# Binding an Hsp90 activator homologue with a helical minibinder

A tryptophan in one of the target's helices marked the site, lying beside a second tryptophan from a loop and flanked by glycines. The target was the Activator of Hsp90 ATPase homologue 1/2-like C-terminal domain-containing protein from Xanthomonadales, and its partner was a 70-residue minibinder. All structures and binding outcomes described here were predicted by computer, not measured.

Target sequence: MARTTLQADLAERQVILTRDFQAPRELVFQAFTDAGALARWWGPHGFNTEIVENQVQAGGRYHFVMRDGEGNAYPVRGQYVEVTPPGRLVMTDDCSCMPPEWLREHAADEMARGEAIVNTSVTTFEDLGDGRTRMRMEITCPNNRLRDGLVKAGMNEGWGESFEKLDAALRTP

Starting binder sequence: MMYSKFLRKVRELFKEYREKAKELKKNPEYKNETLYDLVEFLIKESGNEETRYYLKKSKEEGYFFPFKDD

This is the structural model for those sequences.
């Protein structure tokens, strides 16, 4: 059965992701913020995620670790900027966790100037009725070069796979 | 974070190095080297900075899992 496919659009310094879920927005919002839920769905297929820190409030920090089963771990860090249940979530994503070689290729100017390499996501959850939700995530990068680097790294595909896991998690809360 | 192509590249290269290290470990010349030492050596020889970075970071930060498939 085909589910609503992740739609990805490019804009100035942005990637915009849209996807519908077969769950009320209160449940979808809870899945985006609850540590137990995040551990079940965060990450592409084949990766498992541990929630190290998850302070779900404006100014709160988060720290997740994706693990590949081969001995590598991939930290994911940032802050919650706005937490407005059930409709709006604003978070930062600190790209400084990427390896130095990647940063030299995609953020050399920012590194040289000591600038923060941070994306900001604005995620909204629209009630479509009948227990359905439209999620829209606007990811703003510091510049187009970084946005393109993240797209080349498979950001859209990774979110798509993670949202497939979210579908399953929403069926069996 | 959801960089699936990048993450899979790193995972697959690390898996290849781990398998090569297991074969090296069978050689009496390397029997006293840990599997981790051999993986790190092989990654250093191949020049893959992403894999080297995440292996080191995983170990230093306490994220490292032993190679339990061995």
């Amino acid at each position: 059965m085909a589910r609503t496919t992740l739609q990805a659009d490019l804009a100035e310094r942005q990637v915009i992701l849209t996807r519908d879920f077969q769950a009320p927005r209160e449940l979808v919002f809870q899945a985006f913020t609850d540590a137990g839920a995040l551990a079940r769905w965060w990450g592409p297929h084949g990766f498992n995620t541990e929630i190290v820190e998850n302070q779900v409030q404006a100014g709160g920090r988060y720290h997740f670790v994706m693990r590949d089963g081969e001995g590598n771990a991939y930290p994911v860090r940032g802050q919650y900027v706005e937490v407005t249940p059930p409709g709006r979530l604003v978070m930062t994503d600190d790209c400084s966790c990427m390896p130095p070689e990647w940063l030299r290729e995609h953020a050399a100017d920012e590194m040289a100037r000591g600038e923060a390499i941070v994306n900001t996501s604005v995620t909204t959850f629209e009630d479509l009725g009948d227990g359905r939700t439209r999620m829209r995530m606007e990811i703003t990068c510091p510049n187009n070069r970084l946005r393109d680097g993240l797209v080349k790294a498979g950001m859209n595909e990774g979110w798509g796979e993670s949202f497939e896991k979210l579908d399953a998690a929403l069926r069996t809360p | 974070m959801m960089y699936s192509k990048f993450l899979r590249k790193v995972r697959e290269l690390f898996k290849e190095y781990r398998e090569k290290a297991k074969e090296l470990k069978k050689n009496p010349e390397y029997k006293n080297e840990t599997l981790y030492d051999l993986v790190e050596f092989l990654i250093k020889e191949s020049g893959n900075e992403e894999t080297r970075y995440y292996l080191k970071k995983s170990k230093e930060e306490g994220y490292f899992f032993p190679f339990k498939d061995d």

In the starting model, the binder's N-terminus lay against those tryptophans, W159 and W42. Its first helix ran from target A153 and G154 toward E70, while its third helix and tail reached from around target P99 to R67. Each variant was made from the template, the best design up to that point, and compared with it.

## The N-terminus and first helix

M2Q caused a large decrease in predicted affinity. Binder M2 had nestled among target W42, G43, G158, W159 and S162, and with glutamine the binder could not be placed reliably. The two side chains are similar in length, so the likely cause was a polar amide in a pocket better suited to methionine's nonpolar thioether.

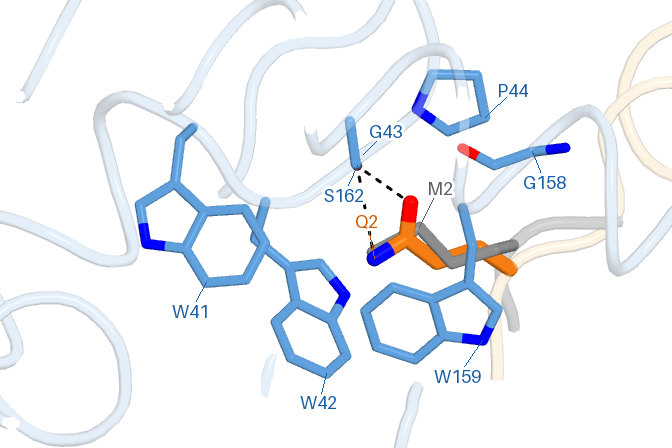
M2Q is shown near target W42, W159 and S162, with the old side chain gray, the new one orange and target residues blue. These views use one predicted model apiece and draw its polar contacts as dashes; some don't hold up in repeat predictions, and the text doesn't count them.

Predicted affinity decreased with F6L/Y53A. Leucine kept most of binder F6's contacts but lost target M98, and alanine only grazed P100, where Y53 had rested against both P99 and P100. A new salt bridge from binder K9 to target E101 did not compensate. Aromatic rings stack well on prolines, so losing the tyrosine was a plausible cost, although the mutations were not separated.

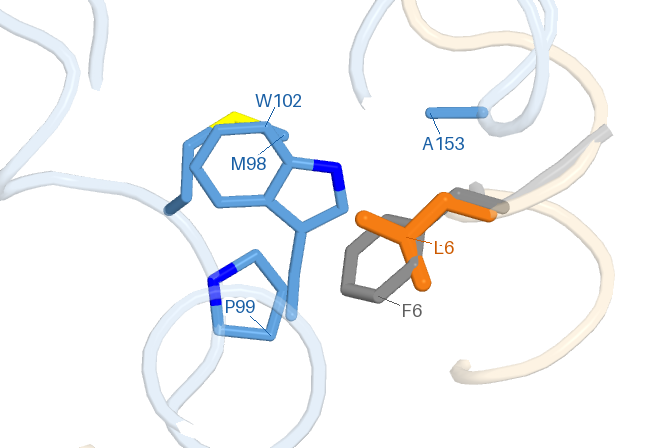
F6L is shown with target M98, P99, W102 and A153.

S4G/F14L lowered predicted affinity sharply, leaving no dependable bound arrangement. Binder S4, at the start of the first helix, had hydrogen-bonded to the backbone of target G154 and G158, while F14 had touched E70 and N72. Glycine lacks the hydroxyl and tends to loosen helices, either of which might have contributed.

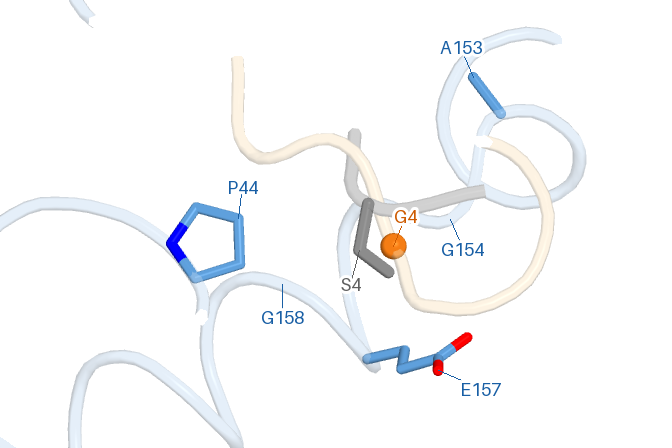
S4G is shown with target P44, G154 and G158.

With F6N/E49Q, predicted affinity fell steeply and the complex became uncertain. Binder F6 had lain against target M98, P99, W102 and A153, a nonpolar patch that probably suited asparagine poorly. Neutralizing binder E49 should have eased repulsion from target E101, but it also removed the charge that paired with R104. Either mutation could have mattered.

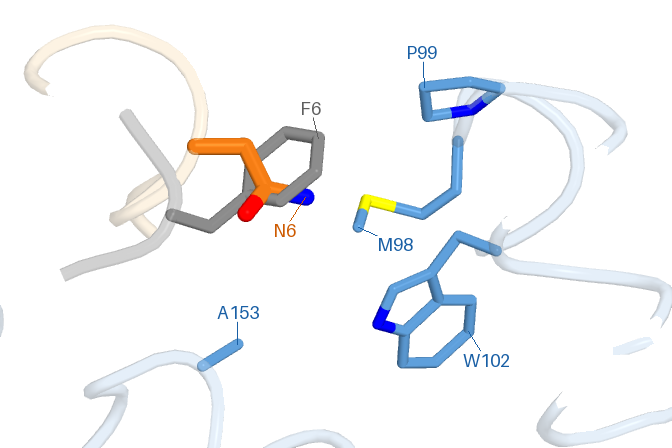
F6N is overlaid on the earlier design's pose, beside target M98, P99, W102 and A153.

R8Y/R11K brought a large drop in predicted affinity, and no trustworthy placement emerged. Binder R8 had formed a salt bridge with target E161 and a hydrogen bond to the H45 backbone. Binder R11 had bonded to the G46 backbone and touched F47, D68 and E70. Lysine preserved the charge at position 11, whereas tyrosine removed it at position 8, making the lost salt bridge a reasonable suspect.

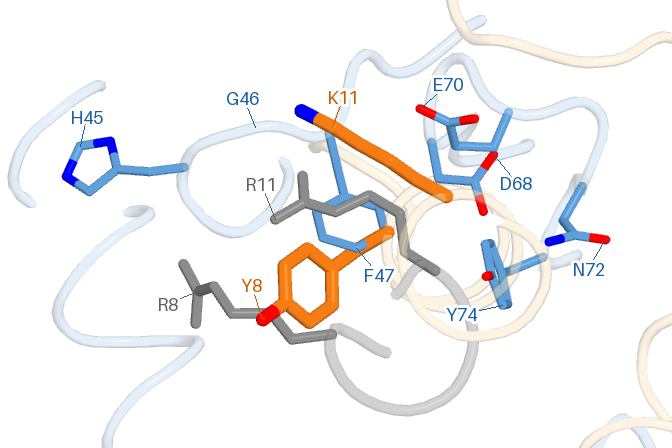
R8Y/R11K is overlaid on the earlier design's pose, near target H45, G46, F47 and D68.

R11A/F14L increased predicted affinity and became the template. Both side chains shrank, leaving binder A11 against target D68 and L14 against N72. Elsewhere, binder K5 met target E157, Y53 gained a hydrogen bond to the S96 backbone, and E61 gained one to H63, while some packing by binder Y3, F6 and L7 disappeared. Less bulk may have let the binder settle differently. Since R11 and F14 were replaceable, suspicion for the earlier losses fell more on R8Y and S4G.

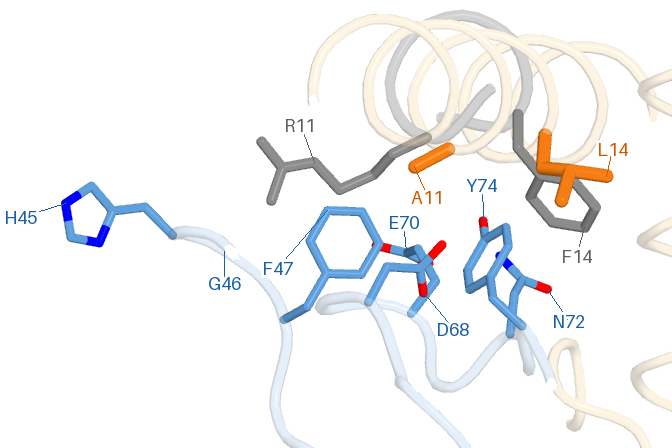
R11A/F14L is shown with target F47, D68, E70 and N72.

## Around target Y74 and P99, and the binder's tail

Predicted affinity decreased greatly with L7D/E50M, and the binder's position was left unresolved. Binder L7 had sat in a hydrophobic cluster of target F47, M66 and Y74, while E50 had leaned on P99. Aspartate would have had to shed water to enter that cluster, a likely penalty, though a contribution from E50M could not be excluded.

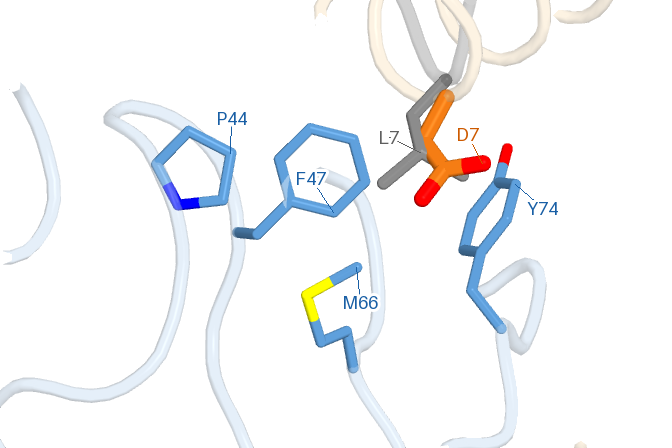
L7D is shown with target P44, F47, M66 and Y74.

E49L/Y54F cut predicted affinity heavily and yielded no convincing complex. In this template, binder E49 only brushed target E101, whereas Y54 lay against Y74 and P99. Phenylalanine retained the ring, and the missing hydroxyl had made no evident hydrogen bond to the target, so the contacts did not explain the size of the loss.

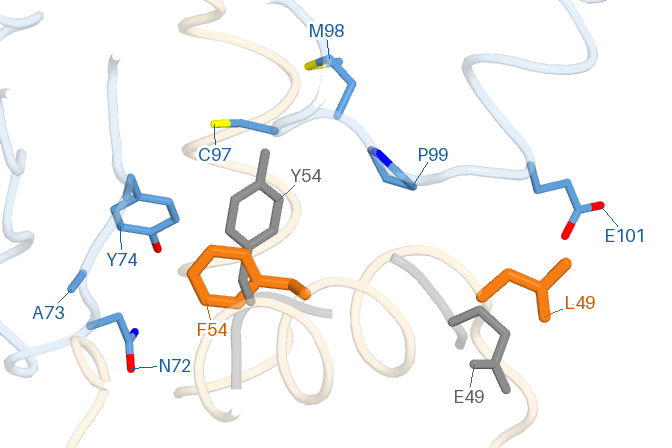
E49L/Y54F is shown with target Y74, P99 and E101.

F65Y left predicted affinity about unchanged, and the template was retained. Binder F65 had touched target R67 in the starting design but by now had no persistent partner, and tyrosine found none either. The added hydroxyl apparently had little to act on.

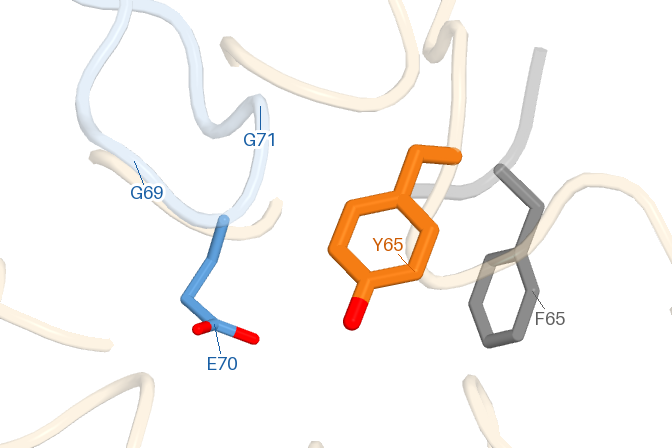
F65Y is shown near target G69, E70 and G71, with the old binder overlaid on the new pose.

A large decrease in predicted affinity followed Y53V/P66L. Binder Y53 had covered target C97 through P100 and hydrogen-bonded to the backbone of S96 and C97. Valine, shorter and without a hydroxyl, made no lasting contact, and the binder shifted. Binder L66 formed backbone hydrogen bonds with target G71 and N72, but E50 parted from P99 and K57 from P75. The gains in the tail seemed a poor exchange for the third helix's hold.

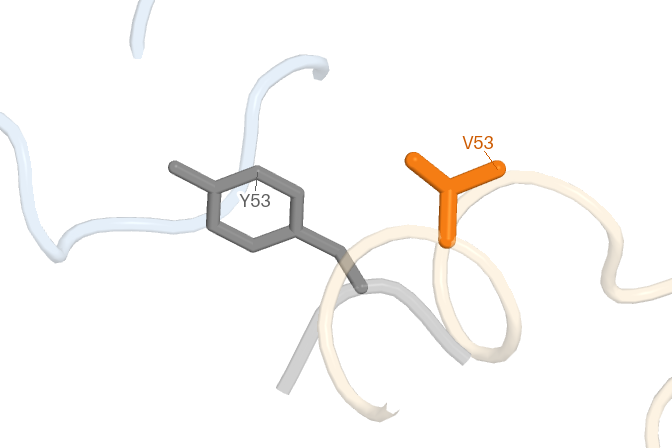
Y53V is shown with the old binder overlaid on the new pose and no target residue near enough to draw.

## The surface from target A153 to S162

Y3F/R8S strongly reduced predicted affinity, and the model settled on no clear binding mode. Binder Y3 had touched target M98 and A153, which phenylalanine should also have been able to do. Serine, however, had neither the reach nor the charge to replace binder R8 at target E161. This again implicated R8, although it had not been mutated alone.

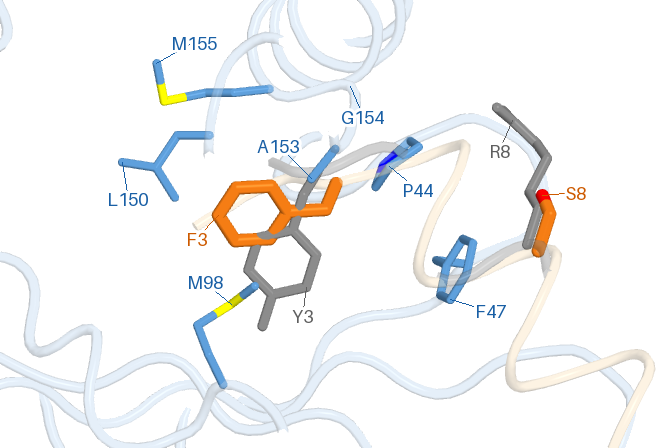
Y3F/R8S is shown with target P44, F47, M98 and A153.

Predicted affinity held roughly level with Y3D, which was not carried forward. Aspartate still touched target M98 and A153, while binder M1 gained contact with M98 and E61 added a hydrogen bond involving the backbone with target R67. Tolerance of so drastic a change suggested that position 3 did not need its ring, and strengthened the case against R8S in the preceding variant.

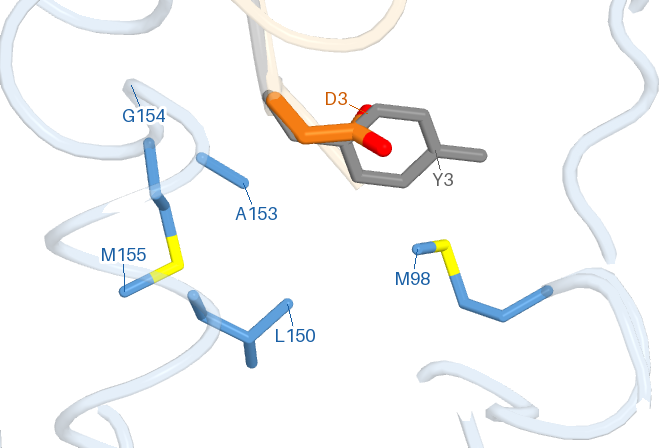
Y3D is shown with target M98, L150, A153 and M155.

M2L/A11E produced a steep fall in predicted affinity, with no credible docked structure. Leucine is hydrophobic but branched, and may have fitted less well than binder M2 between target W42 and W159. Glutamate also introduced a negative charge where binder A11 had touched target D68. Poor shape, repulsion or both could have been responsible.

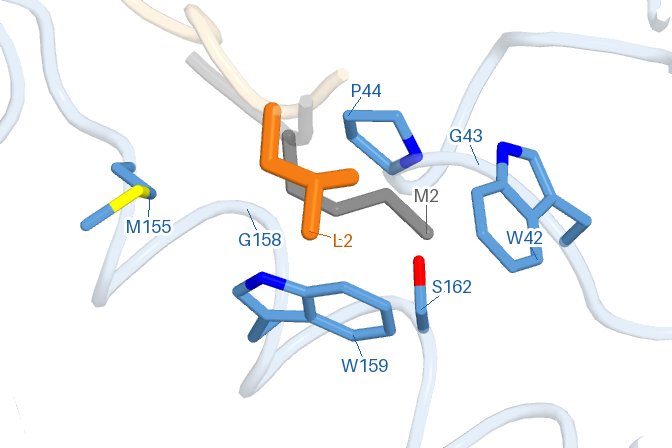
M2L is shown with target W42, G43, G158, W159 and S162.

## The flanking loops and the rim at target A153

F6L/F64P raised predicted affinity and was adopted as the template. Binder L6 kept the backbone hydrogen bond with target A153 but gave up F6's packing against P99 and A153. Binder P64 lay against target R67 and G71, where F64 had lacked a stable contact. Nearby, binder G62 gained a backbone hydrogen bond to R67, and Y63 moved from R67 to N72. Proline may have stiffened the tail in a useful shape, but its share of the gain was not isolated.

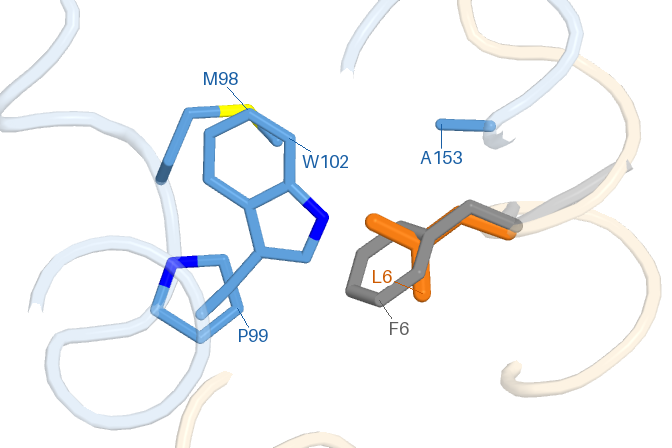
F6L is shown beside target M98, P99, W102 and A153.

With Y53G/K57L, predicted affinity dropped markedly. Glycine lost binder Y53's hydrogen bonds to target S96 and C97 and scarcely reached P99 and P100. Binder L57 kept the contact with target P75 and added C97, while the tail's new contacts through G62 and Y63 vanished. Every variant lacking Y53 had now fared worse, suggesting an anchoring role, though each had carried another mutation.

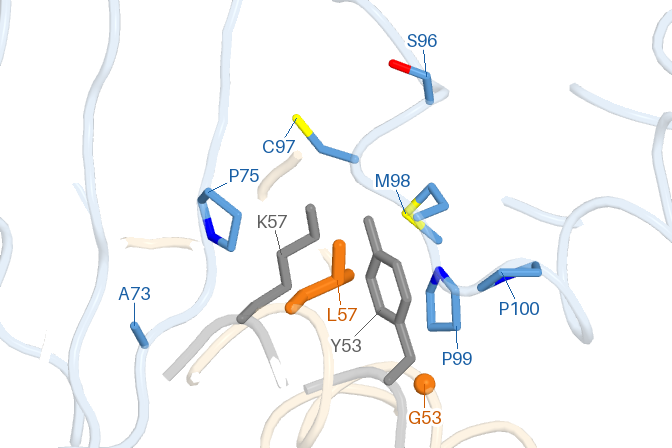
Y53G/K57L is shown with target P75, S96, C97, P99 and P100.

K5L/P66F decreased predicted affinity. Leucine preserved binder K5's backbone hydrogen bond with target A153 and its packing against A153 and G154, but lost the salt bridge to E157. Binder F66 merely skimmed target N72, while G62 lost its bond to R67 and P64 its contact with G71. Both the missing charge pair and the disturbed tail were plausible causes.

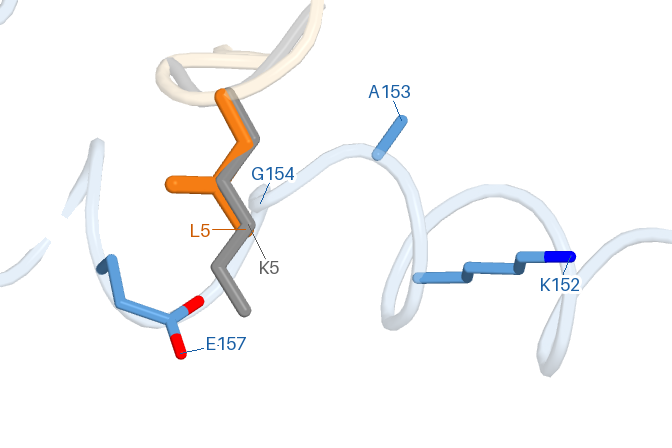
K5L is shown with target K152, A153, G154 and E157.

Predicted affinity increased with Y3V, and the mutation was kept. Valine maintained the contacts with target M98 and A153, and binder M1 gained packing against C95 and M98. As a single mutation, Y3V could be credited directly. A compact nonpolar side chain probably made room for M1, as aspartate may also have done, but without bringing a charge to this hydrophobic surface.

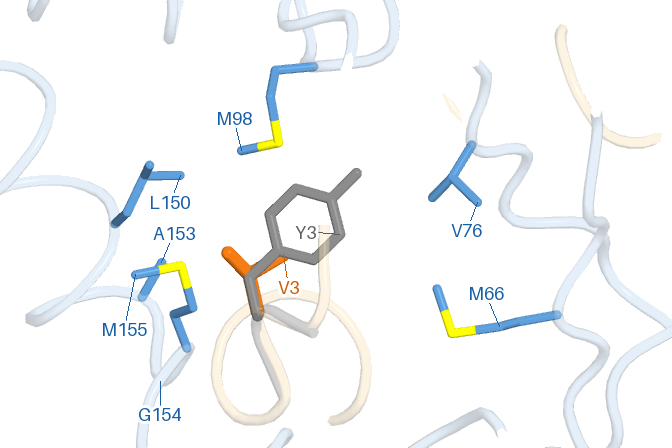
Y3V is shown with target M98, L150, A153 and M155.

## The interface as a whole

The best design carried Y3V/F6L/R11A/F14L/F64P. Its predicted affinity was far higher than that of the starting binder, and its interface was modelled with confidence.

Final binder sequence: MMVSKLLRKVAELLKEYREKAKELKKNPEYKNETLYDLVEFLIKESGNEETRYYLKKSKEEGYPFPFKDD

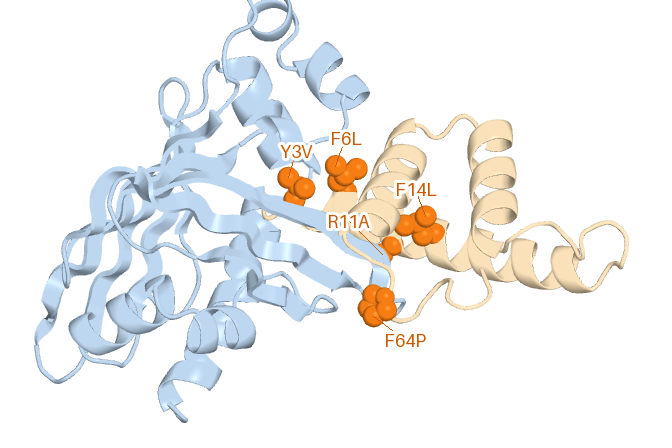
The final complex is shown with the target pale blue, the binder pale orange and the side chains that differ from the start as orange spheres.

The predictions favored a flexible, nonpolar methionine at binder position 2, against target W42 and W159. On the less direct evidence of paired mutations, they also favored a serine at 4 bonded to the target backbone, a hydrophobic leucine at 7 against F47, M66 and Y74, and positive charges at 5 and 8 facing E157 and E161. In the third helix, they favored tyrosine at 53, with its ring on target P99 and P100 and hydrogen bonds to S96 and C97, and less clearly the retention of Y54.

Around these positions, the predictions preferred less bulk: valine at 3, alanine at 11 together with leucine at 14, and leucine at 6 together with proline at 64. They argued against glutamine in the tryptophan pocket and, more tentatively, against asparagine at 6, acidic residues at 7 or 11, and any shortening of Y53.